Side-chain changes in a nanobody designed against a Caudoviricetes head-to-tail adaptor

The target is a head-to-tail adaptor from Caudoviricetes, or possibly one domain of it: MHDEHKLTAVRAAAAYGERVAIFAETLPAAQGIMPEFEALGIMADVVARFRRVNGSHSIAFDRSGGSIEFRSLNSNGCRGASFDRVYVPVCTEPDKVREVLPCLNVSGGPLVGY

Starting nanobody, numbered sequentially along the chain: QVQLQESGGGLVQPGGSLRLSCTASESISNFQYIGWYRQISGKERELVARIAMAAPFSDYSDSVKGRFTITRDNTKNTVYLQMNSLKRGDTAVYYCNAHRRVGNEAENIWGQGTQVTVSS

Predicted starting complex, target first:
């Protein structure tokens, strides 16, 4: 995942309290993105709290109330969830894109290809 | 029932200035952010500027960067948009938006809109 996308996601969650979802094709691929966020030098400055719960990797930003969640396109990863910003791989199939779009219904926020 | 009251719109010549105000019916610290969107006739509503309540951050669209400034006054529950060097392309209805989220619950509150017209 390019640094520009990671920095934008951190700003949205840490500064603006947004709930961000990052999707990958599989759960291991999604969970494998979280260490790239840990490597960002700013994560200590924003008081990020990393959570590695089985099937539910996330980053919490307690000051803002925002979060970044790592989810799989292979499961129904958006069932009932509401997000302010969603990232999907640029080659994601149209049917999979349609399955994640309802996550943004309340917010009207962006769907971003990475 | 949170309400947002907007004011400060009007008619101005190109190069002129206006200041928009958005006053909330409760403490603005109850929101994650408050911002301004605009709707140019025939187009979708677009973000103009927003200010975070929990951190000293403001975001601007590229089209207004350097010309507009968003500020807040927590004691007055008010967010301001100072609009300088106005252009004809800034003509739109400007809407205040306040956003808050608790876990899976999200709320967007919109003002009624205020017309800004830039014309000679």
């Amino acid at each position: 995942m390019h640094d520009e996308h990671k920095l934008t996601a951190v700003r949205a969650a840490a500064a603006y309290g947004e709930r961000v979802a990052i999707f990958a094709e599989t759960l291991p691929a999604a969970q494998g993105i979280m260490p790239e966020f840990e490597a960002l030098g700013i994560m200590a400055d924003v008081v990020a709290r990393f959570r590695r719960v089985n099937g539910s990797h996330s980053i919490a930003f307690d000051r803002s109330g925002g979060s970044i969640e790592f989810r799989s396109l292979n499961s129904n990863g958006c069932r009932g969830a509401s997000f302010d910003r969603v990232y999907v791989p640029v080659c994601t199939e149209p049917d999979k894109v349609r399955e994640v779009l309802p996550c943004l219904n309340v917010s009207g926020g962006p769907l971003v290809g990475y | 029932q949170v309400q947002l009251q907007e004011s400060g719109g009007g008619l101005v010549q190109p190069g002129g200035s206006l200041r928009l105000s958005c006053t909330a019916s409760e403490s603005i610290s109850n929101f994650q952010y408050i911002g301004w969107y605009r709707q140019i006739s025939g187009k979708e509503r677009e973000l103009v500027a927003r200010i975070a309540m929990a951190a000293p951050f403001s975001d601007y669209s590229d089209s207004v960067k350097g010309r507009f400034t968003i500020t807040r006054d927590n004691t007055k529950n008010t967010v301001y948009l100072q609009m300088n060097s106005l252009k004809r392309g800034d003509t739109a209805v400007y809407y205040c938006n306040a956003h808050r989220r608790v876990g899976n619950e999200a709320e967007n509150i919109w003002g009624q809109g205020t017309q800004v017209t830039v014309s000679s």

All structures and effects reported here come from computational prediction rather than measurement.

(1) Changing the binder's Arg101 to Leu puts the design far behind the reference, initially the starting nanobody, in the prediction. This CDR3 arginine forms a salt bridge with the target's Asp84, hydrogen-bonds to Ser82 and lies against Arg19 despite their like charges. Leucine offers no polar bonds, and the variant has no reliable placement, suggesting that the starting design depends on them.

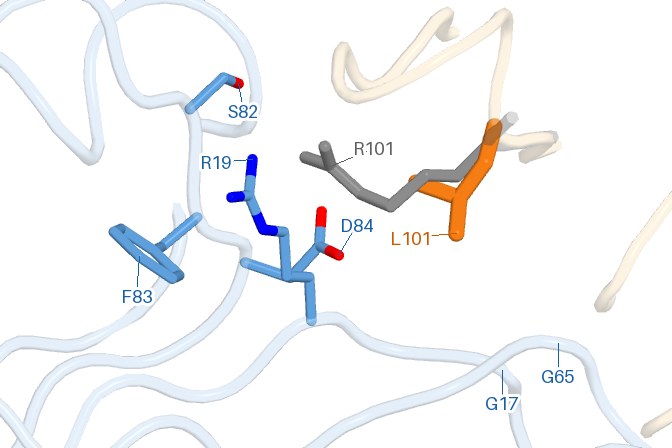
Arg101 to Leu, overlaid on the earlier pose near Arg19, Ser82 and Asp84, with the old side chain gray, the new one orange and target residues blue. Here and below, any dashes link polar atoms that lie close in one sampled model; the discussion ignores those that don't recur across predictions.

(2) Asp59 to Phe with Asn108 to Ala is predicted to be very harmful. Asp59, in CDR2, pairs with the target's Arg11 and hydrogen-bonds to Tyr16, whereas Asn108 only grazes the target. Losing the carboxylate is the likelier cause, although the changes are not separated.

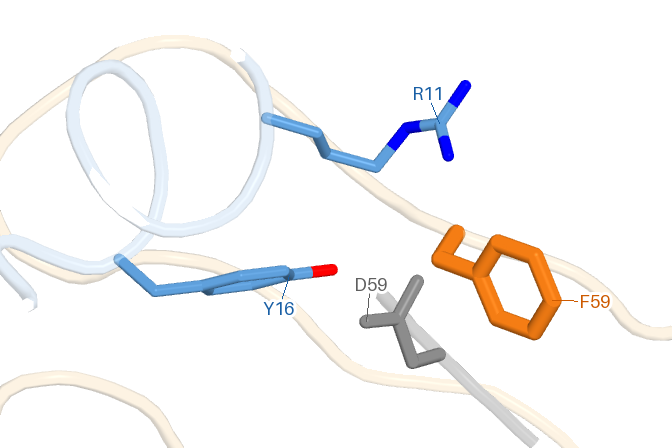
Asp59 to Phe, beside the target's Arg11 and Tyr16.

(3) Together, Gln32 to Val and Ala52 to Leu are expected to reduce affinity sharply. Gln32, in CDR1, rests on the target's Gly17, and Ala52, in CDR2, on Tyr16. Valine may fit poorly against the loop, or leucine may crowd the tyrosine, but the modelled complex is too uncertain to tell.

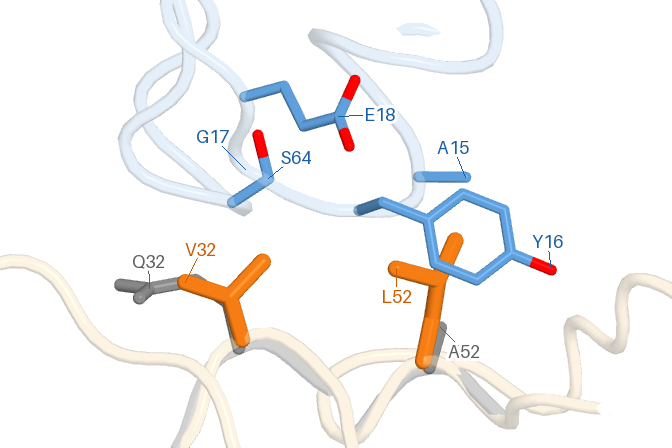
Gln32 to Val and Ala52 to Leu, overlaid on the earlier pose near the target's Tyr16 and Gly17.

(4) A variant carrying Tyr33 to Ser, Gly103 to Ile and Asn108 to Thr comes out far behind in the prediction. Only Tyr33 has a substantial contact, against the target's Tyr16, and serine is probably too small to replace it. Isoleucine could also stiffen CDR3 where Gly103 brushes the target's Arg19.

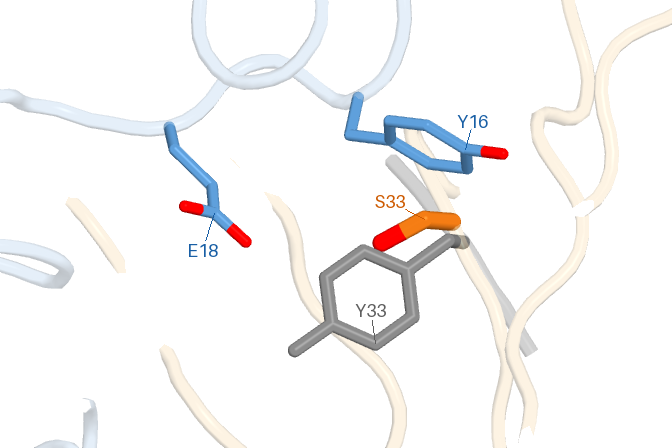
Tyr33 to Ser, with the target's Tyr16 and Glu18.

(5) Ser58 to Arg alone is predicted to be strongly harmful. Ser58 hydrogen-bonds to the target's Arg11 through backbone, which a new side chain need not disturb, so the contacts do not explain the loss. Added bulk or positive charge near Arg11 may be responsible.

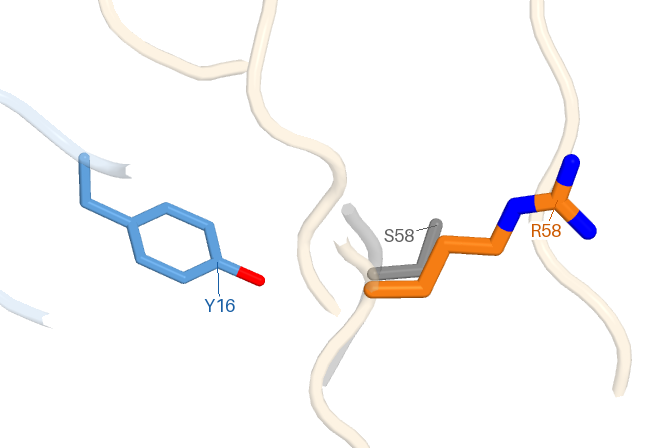
Ser58 to Arg, near the target's Tyr16.

(6) Pairing Ala54 to Tyr with Arg101 to Thr is expected to reduce affinity greatly. Ala54 just reaches the target's Arg63, and there may be little room for a ring. Threonine also gives up the salt bridge to Asp84, as leucine does in round 1, and no dependable complex emerges.

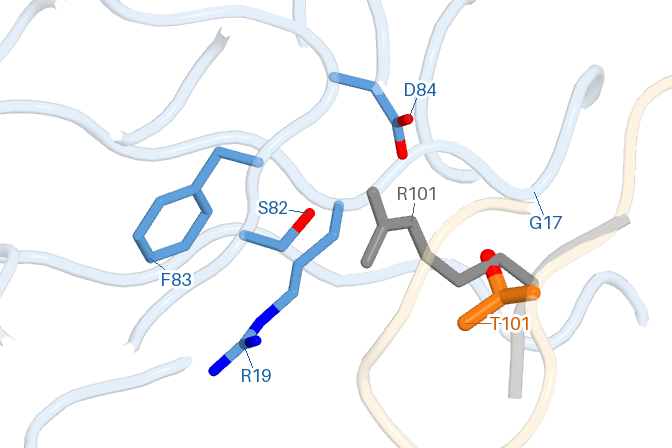
Arg101 to Thr, overlaid on the earlier pose near the target's Arg19, Ser82 and Asp84.

(7) With Tyr33 to Asn, Arg50 to Tyr and Ala54 to Asn, the design falls far behind in the prediction. Tyr33 and Arg50 both lie against the target's Tyr16, and Arg50, in CDR2, also pairs with Glu18. Reshaping the tyrosine's surroundings while removing that charge pair plausibly matters more than the peripheral change at 54.

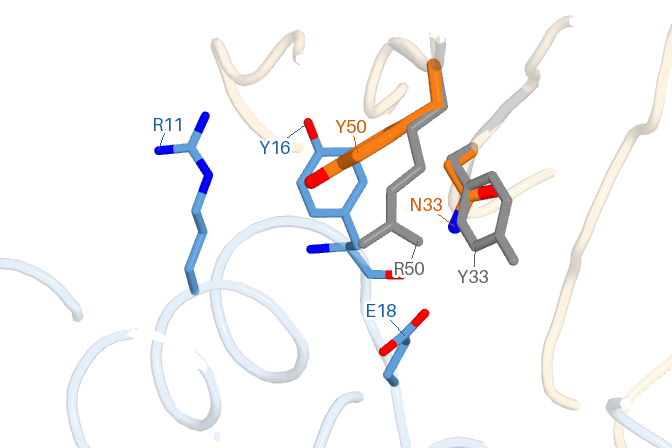
Arg50 to Tyr and Tyr33 to Asn, overlaid on the earlier pose near the target's Arg11, Tyr16 and Glu18.

(8) Arg50 to Lys and Asp59 to Asn are jointly predicted to be very harmful. Lysine keeps the charge facing the target's Glu18 but lacks arginine's flat end for lying against Tyr16. Asparagine keeps aspartate's shape but cannot form a salt bridge with Arg11. At least one of these positions appears intolerant of even a close substitute.

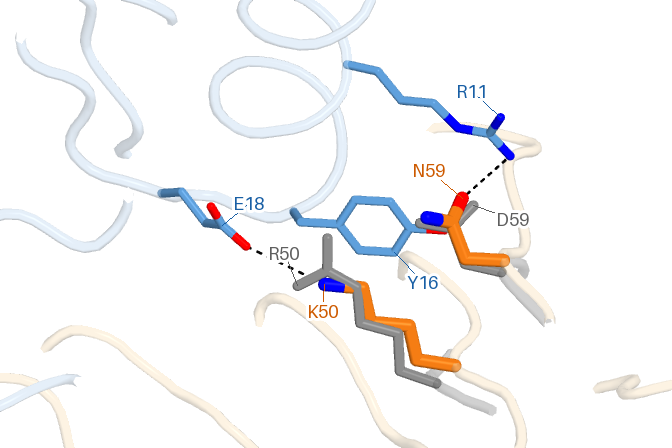
Asp59 to Asn and Arg50 to Lys, with the target's Arg11, Tyr16 and Glu18.

(9) The combination of Tyr33 to Arg and Asp59 to Glu comes out behind in the prediction, though less drastically. Both original residues contact the target's Tyr16. Glutamate preserves the charge facing Arg11 but is longer, and arginine replaces an aromatic ring, so a poorer fit is plausible, though the variant's placement is unresolved.

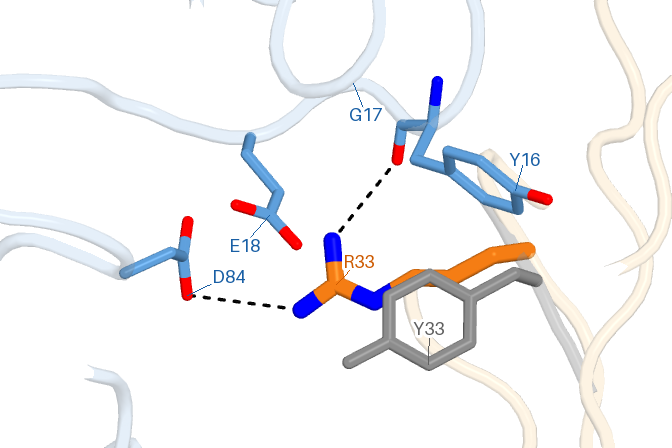
Tyr33 to Arg, near the target's Tyr16, Glu18 and Asp84.

(10) Ile51 to Met, Ala55 to Phe and Asn104 to Tyr together are expected to reduce affinity. Ile51 and Ala55 only skim the target's Tyr16 and Ala15, respectively. Asn104, in CDR3, hydrogen-bonds to Arg19 and the backbone of Gly80 and Ser82, an arrangement tyrosine is unlikely to reproduce. Any of the changes could contribute.

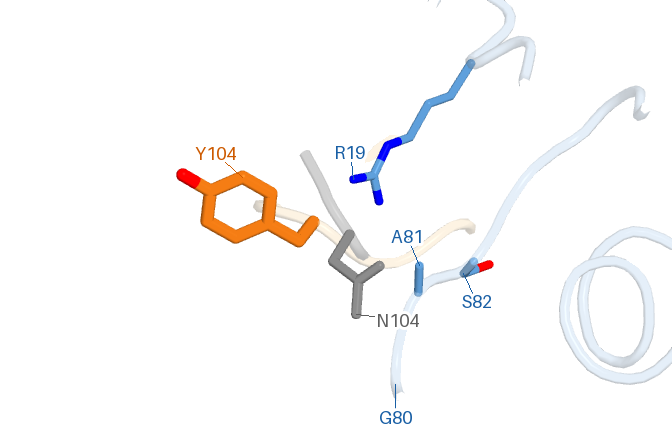
Asn104 to Tyr, overlaid on the earlier pose near the target's Arg19, Gly80, Ala81 and Ser82.

(11) Ala55 to Leu, Phe57 to Glu and His99 to Arg together are expected to enhance affinity, and this variant becomes the reference. Leu55 covers the target's helical Ala14 and Ala15, a nonpolar patch that alanine hardly reaches. Glu57 keeps phenylalanine's packing on Arg11, Ala15 and Tyr16, adding a salt bridge to Arg11 and a backbone hydrogen bond with Tyr16. Arg99, in CDR3, turns histidine's hydrogen bond to Asp84 into a salt bridge. Elsewhere, the binder's Ala52 settles against Ala15 and its Ala54 against Arg63 and Ser64, while Arg101 loses its packing on Arg19 and its bonds to Ser82. Better charge matching and nonpolar coverage may both contribute.

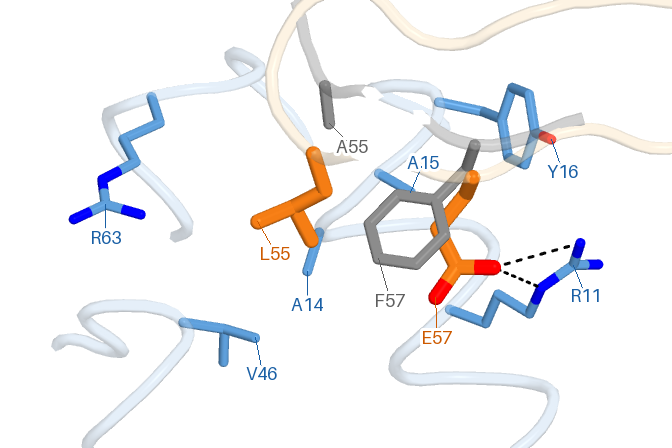
Phe57 to Glu and Ala55 to Leu, with the target's Arg11, Ala14, Ala15 and Tyr16.

(12) Met53 to Glu is predicted to be severely harmful. Met53 makes only a glancing contact with the target's Ala15, which does not account for so large an effect. It may instead help to shape CDR2.

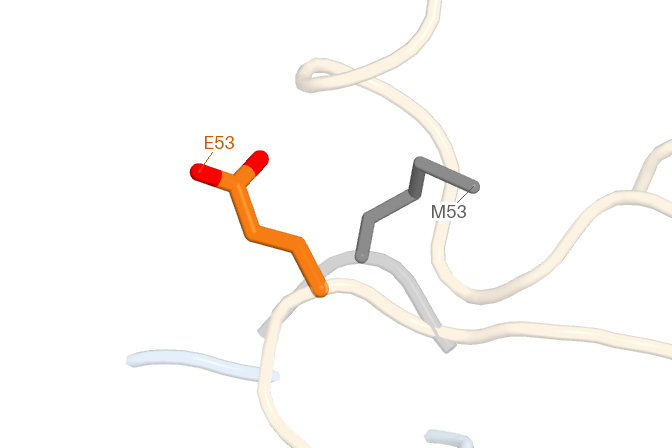
Met53 to Glu, overlaid on the earlier pose, with no target residue close enough to be drawn.

(13) Combining Ile51 to Thr, Leu55 to Arg and Ser58 to Lys leaves the design far behind in the prediction. Ile51 is marginal to the interface, but Leu55 covers the target's Ala14 and Ala15, and Ser58 now makes backbone hydrogen bonds with Arg11 and Tyr16. Added positive charge probably suits this arginine-bearing helix poorly, consistent with round 5.

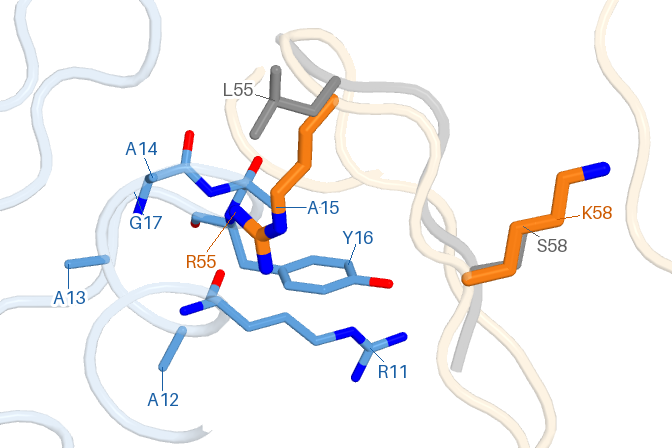
Leu55 to Arg and Ser58 to Lys, overlaid on the earlier pose beside target residues Arg11 to Gly17.

(14) Gln32 to Leu with Arg99 to Gly is expected to reduce affinity markedly. In this reference, Gln32 hydrogen-bonds to the backbone of the target's Gly17 and Ser64, and Arg99 pairs with Asp84. Neither replacement has a side chain capable of such bonds, so either loss could explain the result.

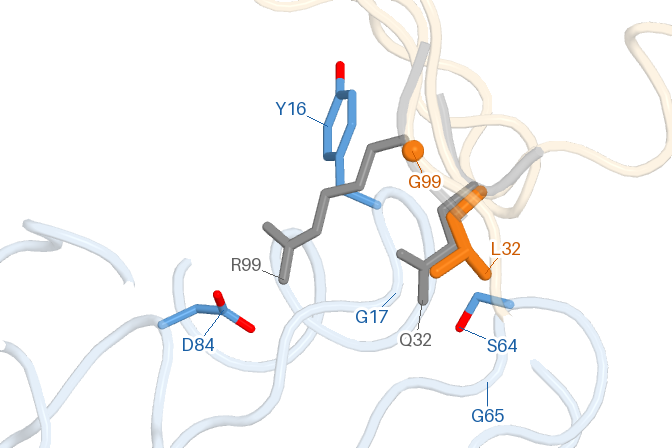
Gln32 to Leu and Arg99 to Gly, overlaid on the earlier pose near the target's Gly17, Ser64 and Asp84.

(15) Asn108 to His is predicted to be helpful and is carried into the reference. Neither residue touches the target consistently at this CDR3 position, so the contacts leave the gain unexplained.

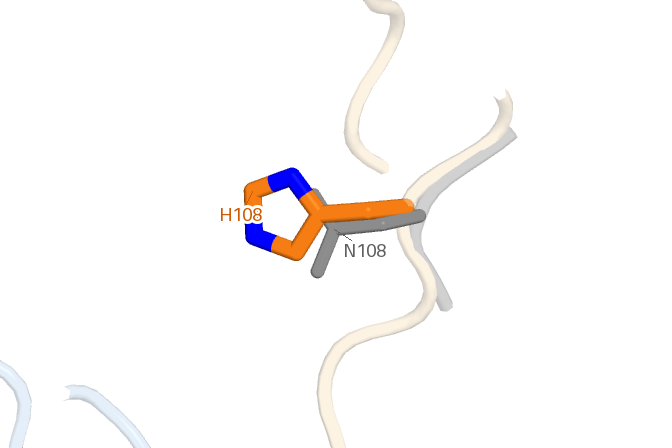
Asn108 to His, with no target residue close enough to be drawn.

(16) Leu55 to Gly, Glu57 to Met and Arg99 to Gly together come out far behind in the prediction. They remove the side chain covering the target's Ala14 and Ala15, along with salt bridges to Arg11 and Asp84. The result supports the importance of these contacts as a group without ranking them.

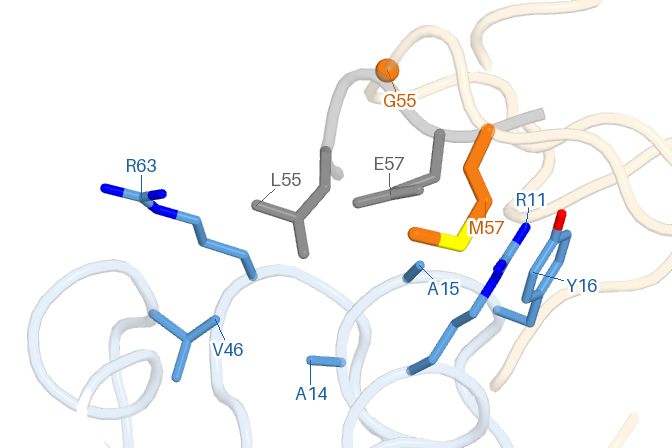
Glu57 to Met and Leu55 to Gly, with the target's Arg11, Ala14, Ala15 and Tyr16.

(17) Glu57 to Asp with Arg101 to Leu comes out ahead in the prediction, and both changes enter the reference. The shorter Asp57 retains glutamate's contacts and gains a hydrogen bond to the target's Tyr16, while the binder's Asp59 now also packs against Arg11. Arg101, by now bonded only to the backbone of Gly17, gives way to a leucine resting on Gly65 in a target strand. The contrast with round 1 suggests that Arg101 becomes replaceable once Arg99 holds Asp84, although the gain cannot be assigned to either change.

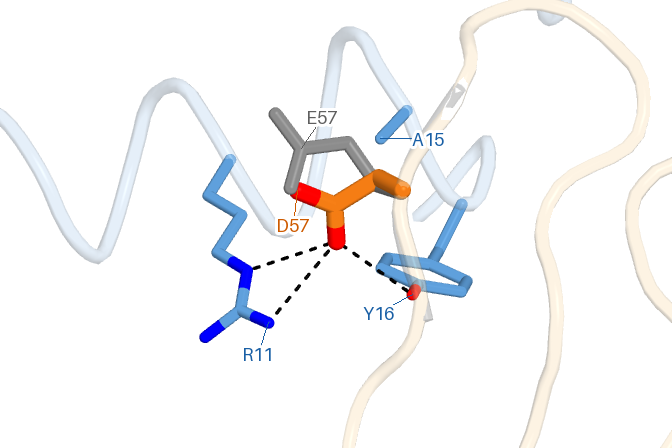
Glu57 to Asp, with the target's Arg11, Ala15 and Tyr16.

(18) Returning Leu55 to Ala is expected to reduce affinity steeply, so leucine stays. Alanine still touches the target's Ala15 but loses Ala14, and a new hydrogen bond from Arg99 to the backbone of Gly17 does not compensate. This isolated change suggests that leucine's nonpolar reach matters.

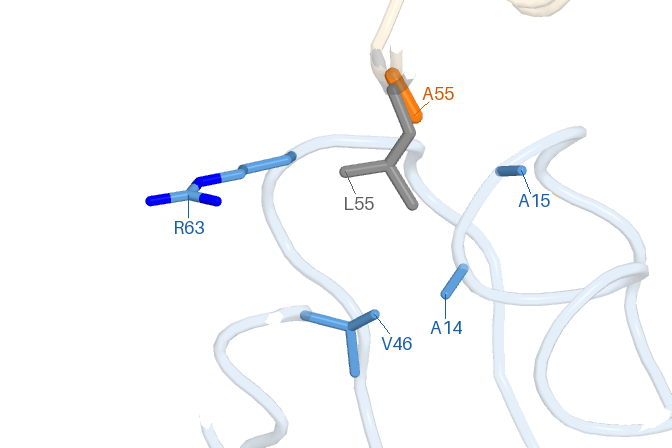
Leu55 to Ala, near the target's Ala14, Ala15, Val46 and Arg63.

The best design is that of round 17, which differs from the start by Leu55, Asp57, Arg99, Leu101 and His108. It comes out far ahead of the start in the prediction, with a moderately confident modelled interface.

Final nanobody: QVQLQESGGGLVQPGGSLRLSCTASESISNFQYIGWYRQISGKERELVARIAMALPDSDYSDSVKGRFTITRDNTKNTVYLQMNSLKRGDTAVYYCNARRLVGNEAEHIWGQGTQVTVSS

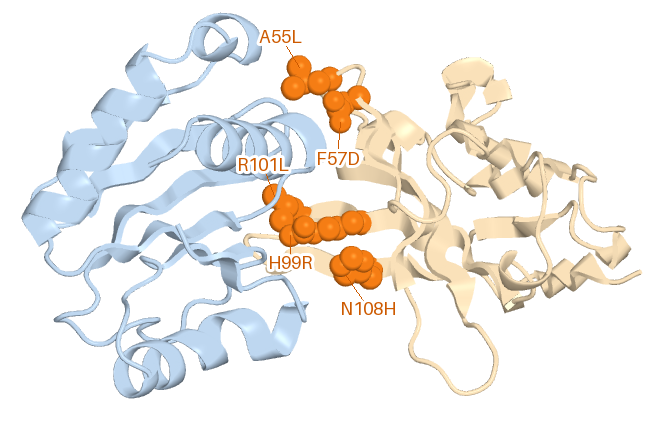
The final complex, with the target pale blue, the binder pale orange and the side chains that differ from the start as orange spheres.

The predictions favor a binder that surrounds the target's Tyr16, here with aromatic Tyr33, Arg50, small Ala52, Asp57 and Asp59, and matches the nearby charges. Short acidic side chains at 57 and 59 meet Arg11, while arginines at 50 and 99 meet Glu18 and Asp84. Leucine at 55, which covers Ala14 and Ala15, has direct support from a single change. Gln32 supplies an amide to the target's loop backbone, and His108 is favored for reasons that remain unclear. Much of the remaining evidence comes from combined changes, but the predictions argue against long basic residues at 55 or 58, a very small residue at 55, glutamate in place of Met53, and removing Arg101 before another residue provides the salt bridge to Asp84.